# Designing a minibinder against a bacterial HAD family phosphatase

The target is a bacterial phosphatase of the HAD family, or possibly one domain of it. The site spans helices, strands and loops, and mixes aromatic, aliphatic and charged side chains. All structures and binding outcomes here come from computation, not from experiment.

Target sequence: MHPPKRHPPVTAIAFDLGNVLIRVDQMRLVRYLAPYTQADPQEILALTFASSLKSAYDTGRLSTQEFYQQLIDRLSCSLPYEKFCQYWTGIFSLEEGMEAVIDRLQERYPLLIVSNTDPLHLDYVRTKFRVLRHFKRYILSYQLGCQKPEAGIYQALIAALEQPPEQCLFIDDLWPNVAAACQHGLQAWQFFSAAELIEQLASRGLW

Starting binder, 76 residues: DREEKRRLKKILENIVYEIHDNVKELFPGLPKEEKKKIFKILFKFALELYKKIFKDDDDDDILEFEIMLDNLKNKL

In silico complex, binder last:
Amino acid sequence: MHPPKRHPPVTAIAFDLGNVLIRVDQMRLVRYLAPYTQADPQEILALTFASSLKSAYDTGRLSTQEFYQQLIDRLSCSLPYEKFCQYWTGIFSLEEGMEAVIDRLQERYPLLIVSNTDPLHLDYVRTKFRVLRHFKRYILSYQLGCQKPEAGIYQALIAALEQPPEQCLFIDDLWPNVAAACQHGLQAWQFFSAAELIEQLASRGLW
Amino acid sequence: DREEKRRLKKILENIVYEIHDNVKELFPGLPKEEKKKIFKILFKFALELYKKIFKDDDDDDILEFEIMLDNLKNKL
């Protein structure tokens, strides 16, 4: 009988927010905005989720009002600010099974959030979803001025840990973010589902 | 089912990220235009496979995947 493979202990767990804890329906936003613009769905989606404008908002270079003004200018539309806020935040739902996962893990581990996000989204989801109350620290792109997979956000996570980075398990749905976490000395898993995460945790004696 | 499709979507996206990284790193002496040709061929295949998996009622997923591919192509 061979001895089991050694793994570093896990003393903290860091979670991505979007599409790990909270599902994000990007196409719902596109459908909300479509009546207010001549831009086609591809243009709306690219501008709102895959643009330098969005990156500037996610890294704190633009305030919410500045982002809104530039967005309506580029879409050539007259969307009122209050409607923008409703639509911008009306795209979230709880990731199935993750409330129970977090309820159990928070009893055993300090939990952290590491998120590429903006202040309007973050304020909304923290108010809306009780699962986020279990997190000790929030490592946020718009507060740091940088985002995953850039080094600065992983360095901020590591500085928030009381133990070496190899004792932190980092969970994110995007492979480049997971790969970059590994390059910074974290243990890192790609998220697929709560059920698969539970199986992975159990196989390591962490469940 | 919906969770199986979501898992398959992530696997295909991971393959696309690996293709992008390998084209950039395996051929450092290749002209940028030749790297773009290789990437275009590989991504066309990935897009066609994606469309076959999600063709019925997944127009949203196809659009999101196309935007991802365009973004990566522009980073070559």

Initially, the binder's helix 1 lies along target Trp175, Pro176, Gln190 and Phe192, while helix 3 meets target Met27, Arg31 and the stretch from Pro41 to Ala46. Each round mutates the parent sequence, the best design so far. All mutations are in the binder.

## The two contact helices

What happens when N14I, D60S and E64Q are made together? The design ranks far lower and is discarded. In the parent sequence, Asn14 hydrogen-bonds to target Gln190 and rests on Trp175, Asp60 forms a salt bridge with target Arg31, and Glu64 only grazes the target. The variant has no reliably predicted binding mode. Isoleucine cannot make that hydrogen bond and serine cannot make a salt bridge, so either loss may matter.

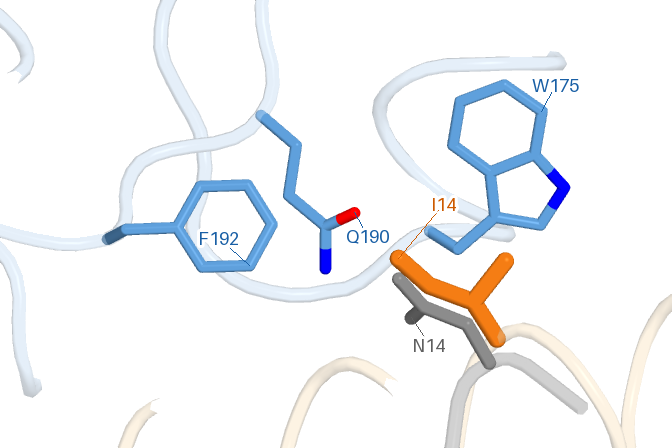
N14I near target Trp175, Gln190 and Phe192, with the old side chain gray, the new one orange and target residues blue. Dashes in these pictures mark polar contacts in a single prediction; the text follows the consensus of the predictions, so the two can differ.

How does I67V in helix 3 fare? Predicted affinity increases, and the mutation is kept. Ile67 lies against target Gln42, Leu45 and Ala46, whereas valine, one carbon smaller, touches only the last two. The smaller hydrophobic group may let the helix settle more comfortably.

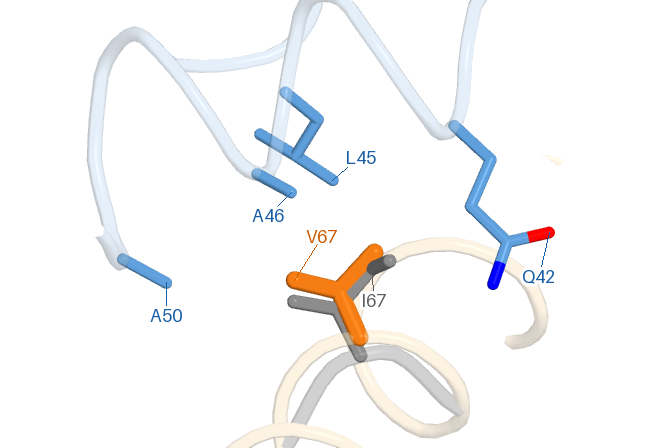
I67V with target Gln42, Leu45, Ala46 and Ala50.

## Helix 1 and its polar contacts

What do R7L, Y17F and E18M do? This variant ranks lower and is dropped. Leu7 still touches target Phe192 but lacks arginine's salt bridge to Glu196. Phe17 keeps target Pro176 and loses Trp175, and Met18 rests on Trp175 where glutamate made a hydrogen bond. Binder Asn14 also loses contact with that ring. Greasier side chains seem a poor substitute for these polar ones, though the blame cannot be divided.

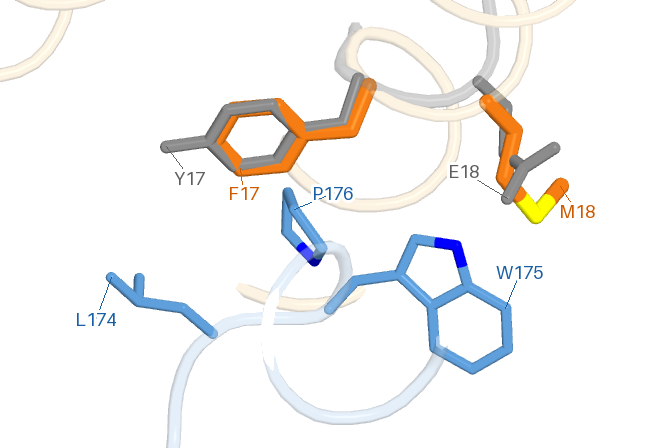
Y17F and E18M beside target Leu174, Trp175 and Pro176.

Does E3D make a difference? The ranking stays about the same, and Glu3 remains. Glutamate sits near the like charge of target Glu96, while the shorter aspartate has no lasting contact. Easing that apparent repulsion brings no clear gain.

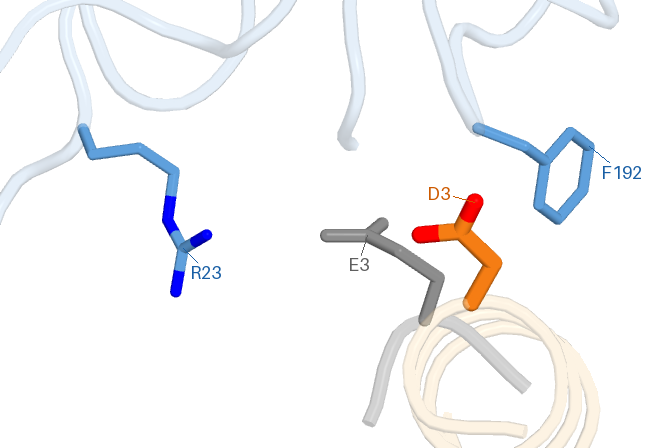
E3D with target Arg23 and Phe192.

What follows from R2Q, R6K and K10E? Predicted affinity decreases sharply, and none is retained. Arg2 has no stable contact in the parent sequence. Arg6, although near the positive target Arg23, pairs with Glu95 and hydrogen-bonds to the Asn19 backbone. Lys10 lies on target Gln190 and Phe192 and hydrogen-bonds to the Phe191 backbone. The variant cannot be placed with confidence. Reversing the charge at position 10 removes a hydrogen-bond donor and is a plausible cause, but it is not tested alone.

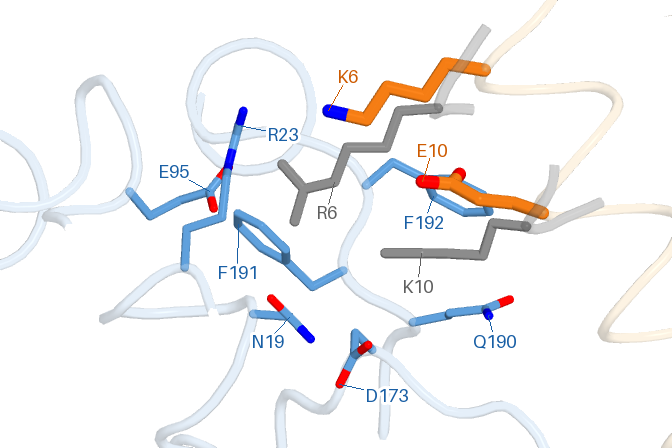
K10E and R6K, overlaid on the parent sequence's pose, near target Arg23, Glu95, Asp173, Phe191 and Phe192.

## Helix 3 and its surroundings

How does N71H compare with the parent sequence? The two rank about equally, so it is not adopted. Asparagine and histidine both rest against target Ala50, and the ring adds no new partner.

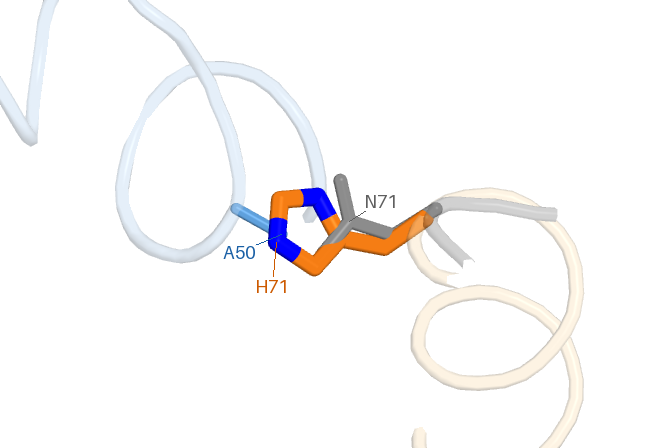
N71H next to target Ala50.

And if N71H comes with E25K and E66I? The design ranks higher, and all three are carried forward. His71 now hydrogen-bonds to the backbone of target Ala50 as well as touching it. Position 25 in helix 1 has no steady contact before or after, and position 66 only brushes target Gln42 either way. Since N71H alone changes little, the gain appears to need at least one of the others, perhaps through reduced negative charge or a shift in the helix.

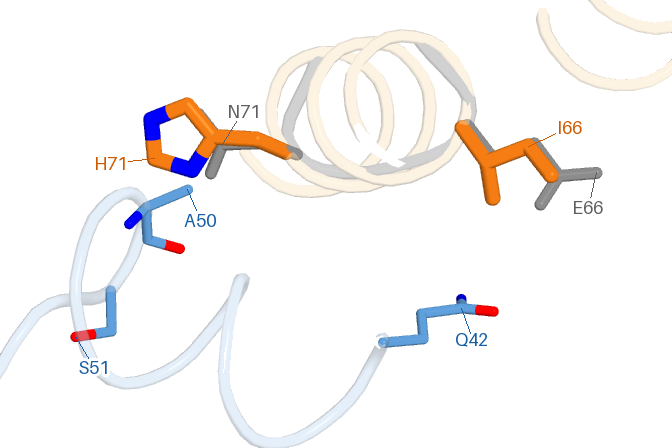
N71H and E66I with target Gln42, Ala50 and Ser51.

What about N22D in helix 1? Predicted affinity is essentially unchanged, and Asn22 stays. Neither side chain holds a target contact, so the added charge has no obvious partner.

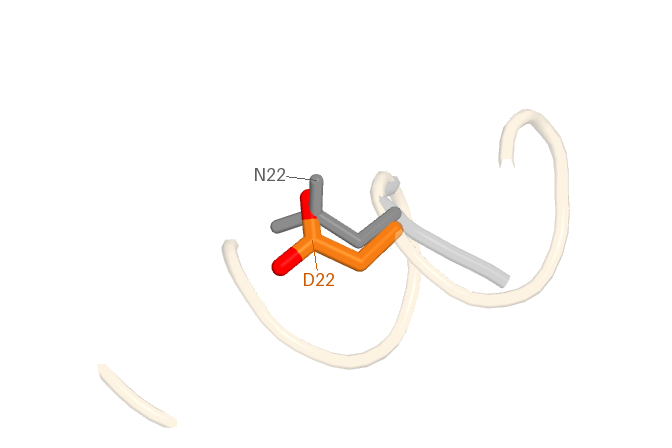
N22D, with no target residue close enough to draw.

Where do K5R, A46P and L63I lead? Predicted affinity increases, giving a new parent sequence. Leu63 touches target Met27, Pro41, Gln42 and Leu45, while isoleucine, branched nearer the backbone, keeps only Met27 and Gln42. Binder positions 5 and 46 make no lasting target contact in either form. Proline could reshape helix 2, but the contacts do not explain the gain, and no single mutation can be credited.

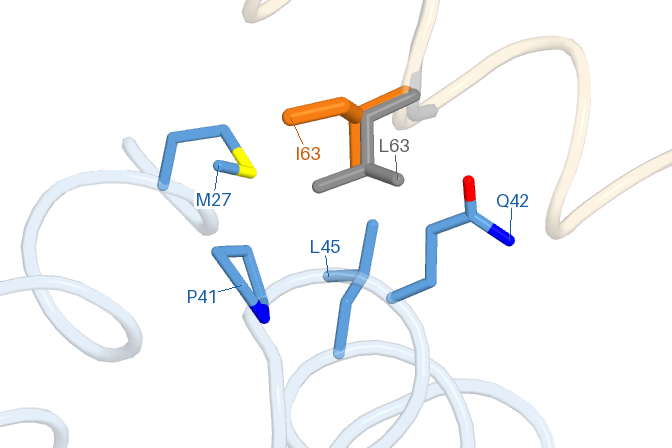
L63I among target Met27, Pro41, Gln42 and Leu45.

## The margins of the interface

Does D58H, in a binder loop, change anything? The design ranks about level and is set aside. Neither residue engages the target steadily, which fits the indifference to losing this charge.

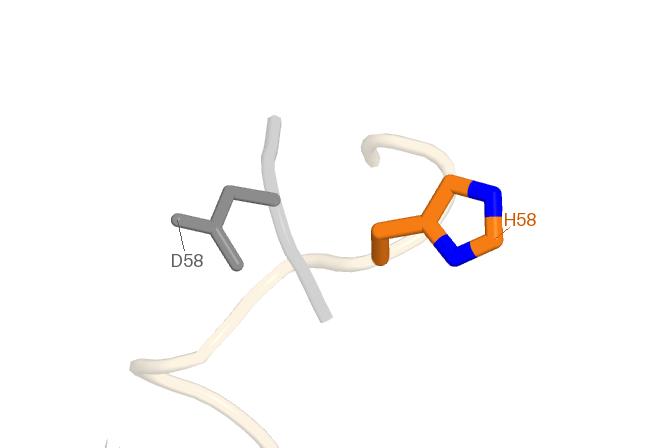
D58H, with the old binder overlaid on the new pose and no target residue near enough to show.

What is the effect of L26N in helix 1? Predicted affinity holds roughly steady, so leucine stays. Binder position 26 has no persistent target contact either way. Elsewhere, binder Glu3 comes near target Glu96 again, without evident cost.

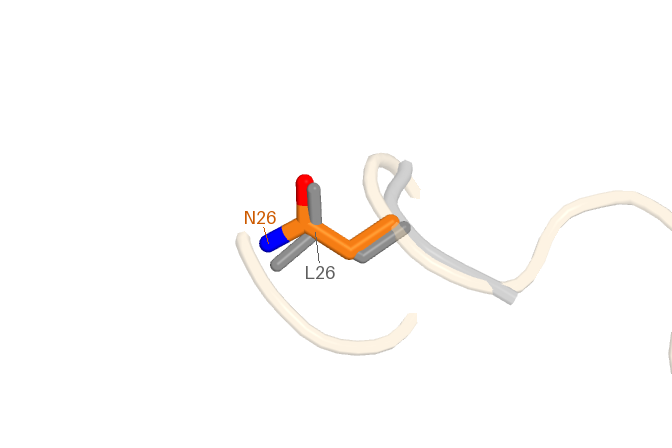
L26N, with no target residue within drawing range.

How does Y50V in helix 2 turn out? It ranks higher and joins the parent sequence. Neither tyrosine nor valine has a steady target contact, and binder Lys10 actually loses a salt bridge to target Asp173. The contacts do not account for the result; removing a bulky ring may alter how the binder's own helices pack.

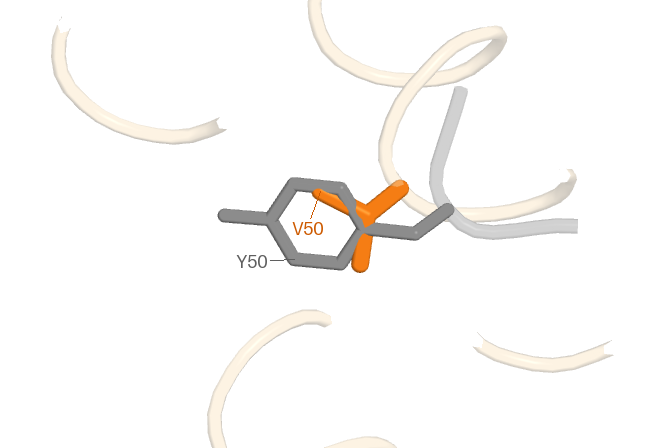
Y50V, with no target residue nearby to display.

What does H20A in helix 1 do? Predicted affinity decreases, and His20 is retained. Neither residue maintains contact with the target, so the cause is unclear. Histidine may support the binder's fold in a way a methyl group cannot.

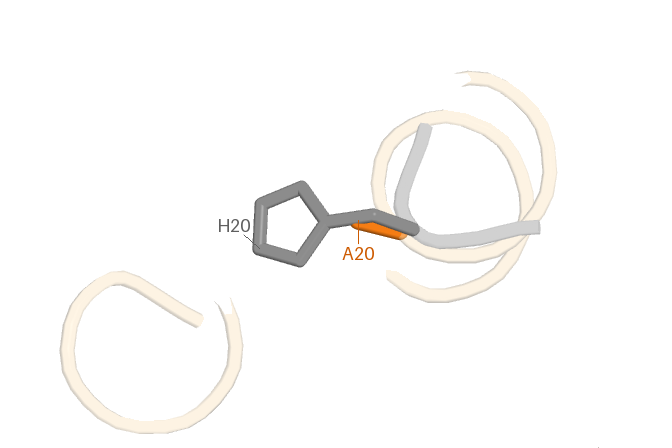
H20A, shown without target residues because none is close.

How does D58H fare in the current parent sequence? Again the ranking hardly moves, and Asp58 stays. The position still lacks a regular target partner with either side chain.

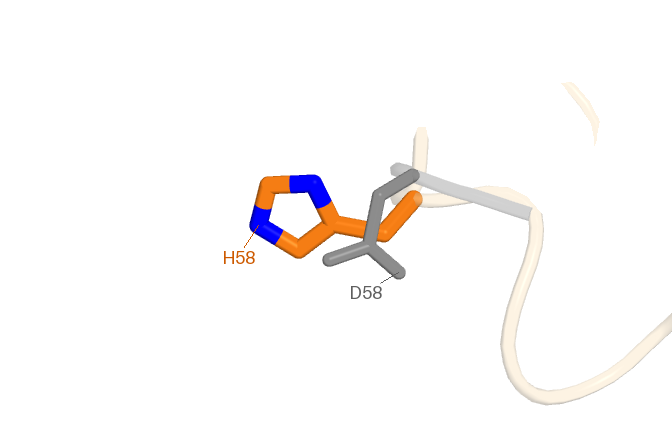
D58H, with no target residue close enough to appear.

## Along the face of helix 1

What comes of combining R2E, I11L and E18D? The design ranks lower and is not kept. Leu11 packs against target Phe192, which isoleucine only skims, but Asp18 barely reaches target Trp175 and loses glutamate's hydrogen bond. Position 2 has no stable contact either way. Any benefit from the added packing is apparently outweighed.

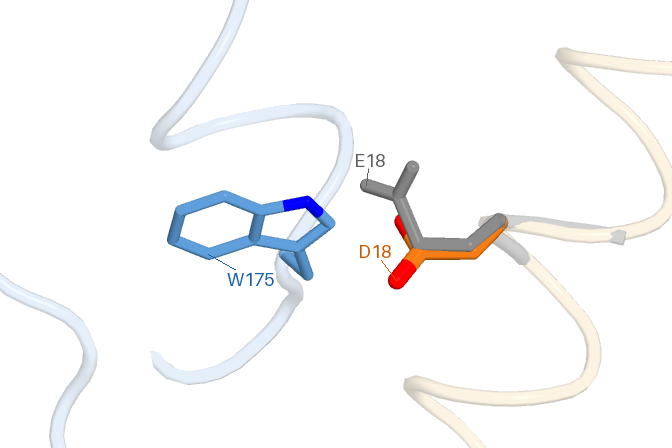
E18D beside target Trp175.

What does R2E do alone? Predicted affinity decreases, so Arg2 stays. Neither residue has a lasting contact to explain this. However, Arg2 pairs with target Glu96 in the starting design, which suggests that a negative charge here is repelled from a distance.

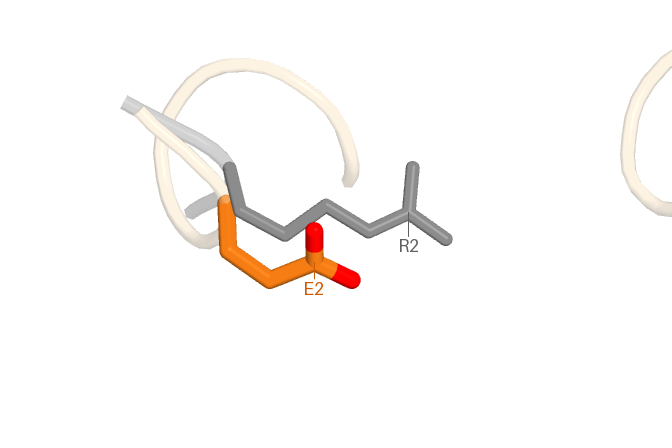
R2E, with no target residue near enough to include.

And E18D by itself? It ranks lower, and Glu18 is retained. Glutamate hydrogen-bonds to target Trp175, whereas aspartate makes no steady contact. Both carry the same charge, so the likely problem is reach: aspartate is one methylene shorter.

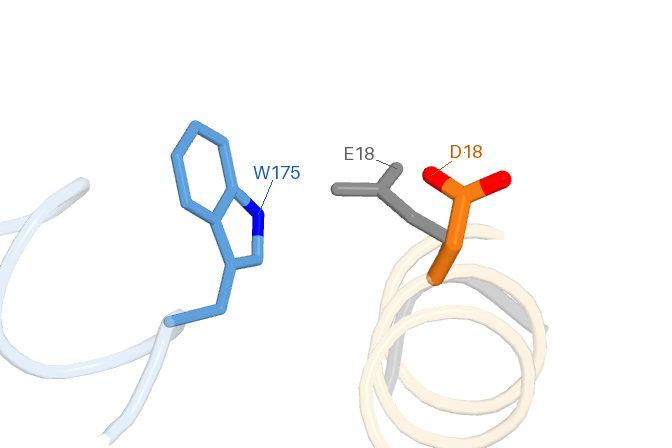
E18D as a single mutation, with target Trp175.

## The interface as a whole

The best design is the one produced in the Y50V round. It carries K5R, E25K, A46P, Y50V, L63I, E66I, I67V and N71H, ranks far higher than the start, and has a confidently predicted interface.

Final binder: DREERRRLKKILENIVYEIHDNVKKLFPGLPKEEKKKIFKILFKFPLELVKKIFKDDDDDDIIEFIVMLDHLKNKL

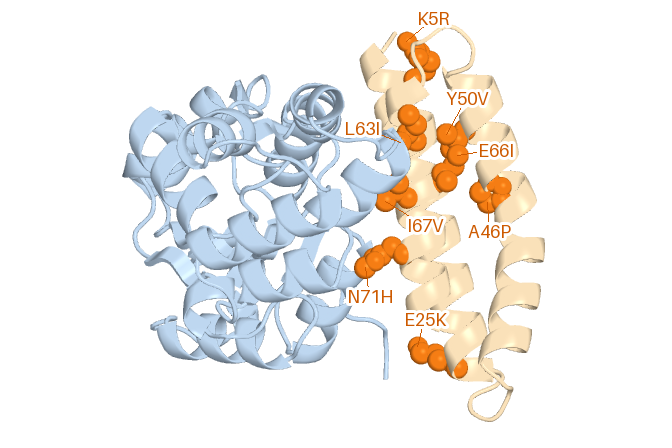
The final complex, with the target pale blue, the binder pale orange and side chains that differ from the start as orange spheres.

On helix 1, the predictions favor long or polar side chains with specific partners. Binder Arg7 pairs with target Glu196, Lys10 reaches the Phe191 backbone, and both lie on Phe192. Binder Asn14 hydrogen-bonds to target Gln190, Tyr17 covers Trp175 and Pro176, and Glu18 hydrogen-bonds to Trp175. Of these, only Glu18 is tested alone.

On helix 3, they favor compact hydrophobic groups flanked by polar contacts. Binder Val67 suits the surface around target Leu45 and Ala46 better than isoleucine, while Ile63 and Glu64 rest on target Met27. At the ends, binder Asp60 pairs with target Arg31, and His71 bonds to the target's Ala50 backbone.

The predictions argue against shortening binder Glu18, placing glutamate at position 2, trimming His20 to alanine, or replacing several polar contact residues at once. They also favor valine over tyrosine at binder position 50, so residues away from the target deserve attention too.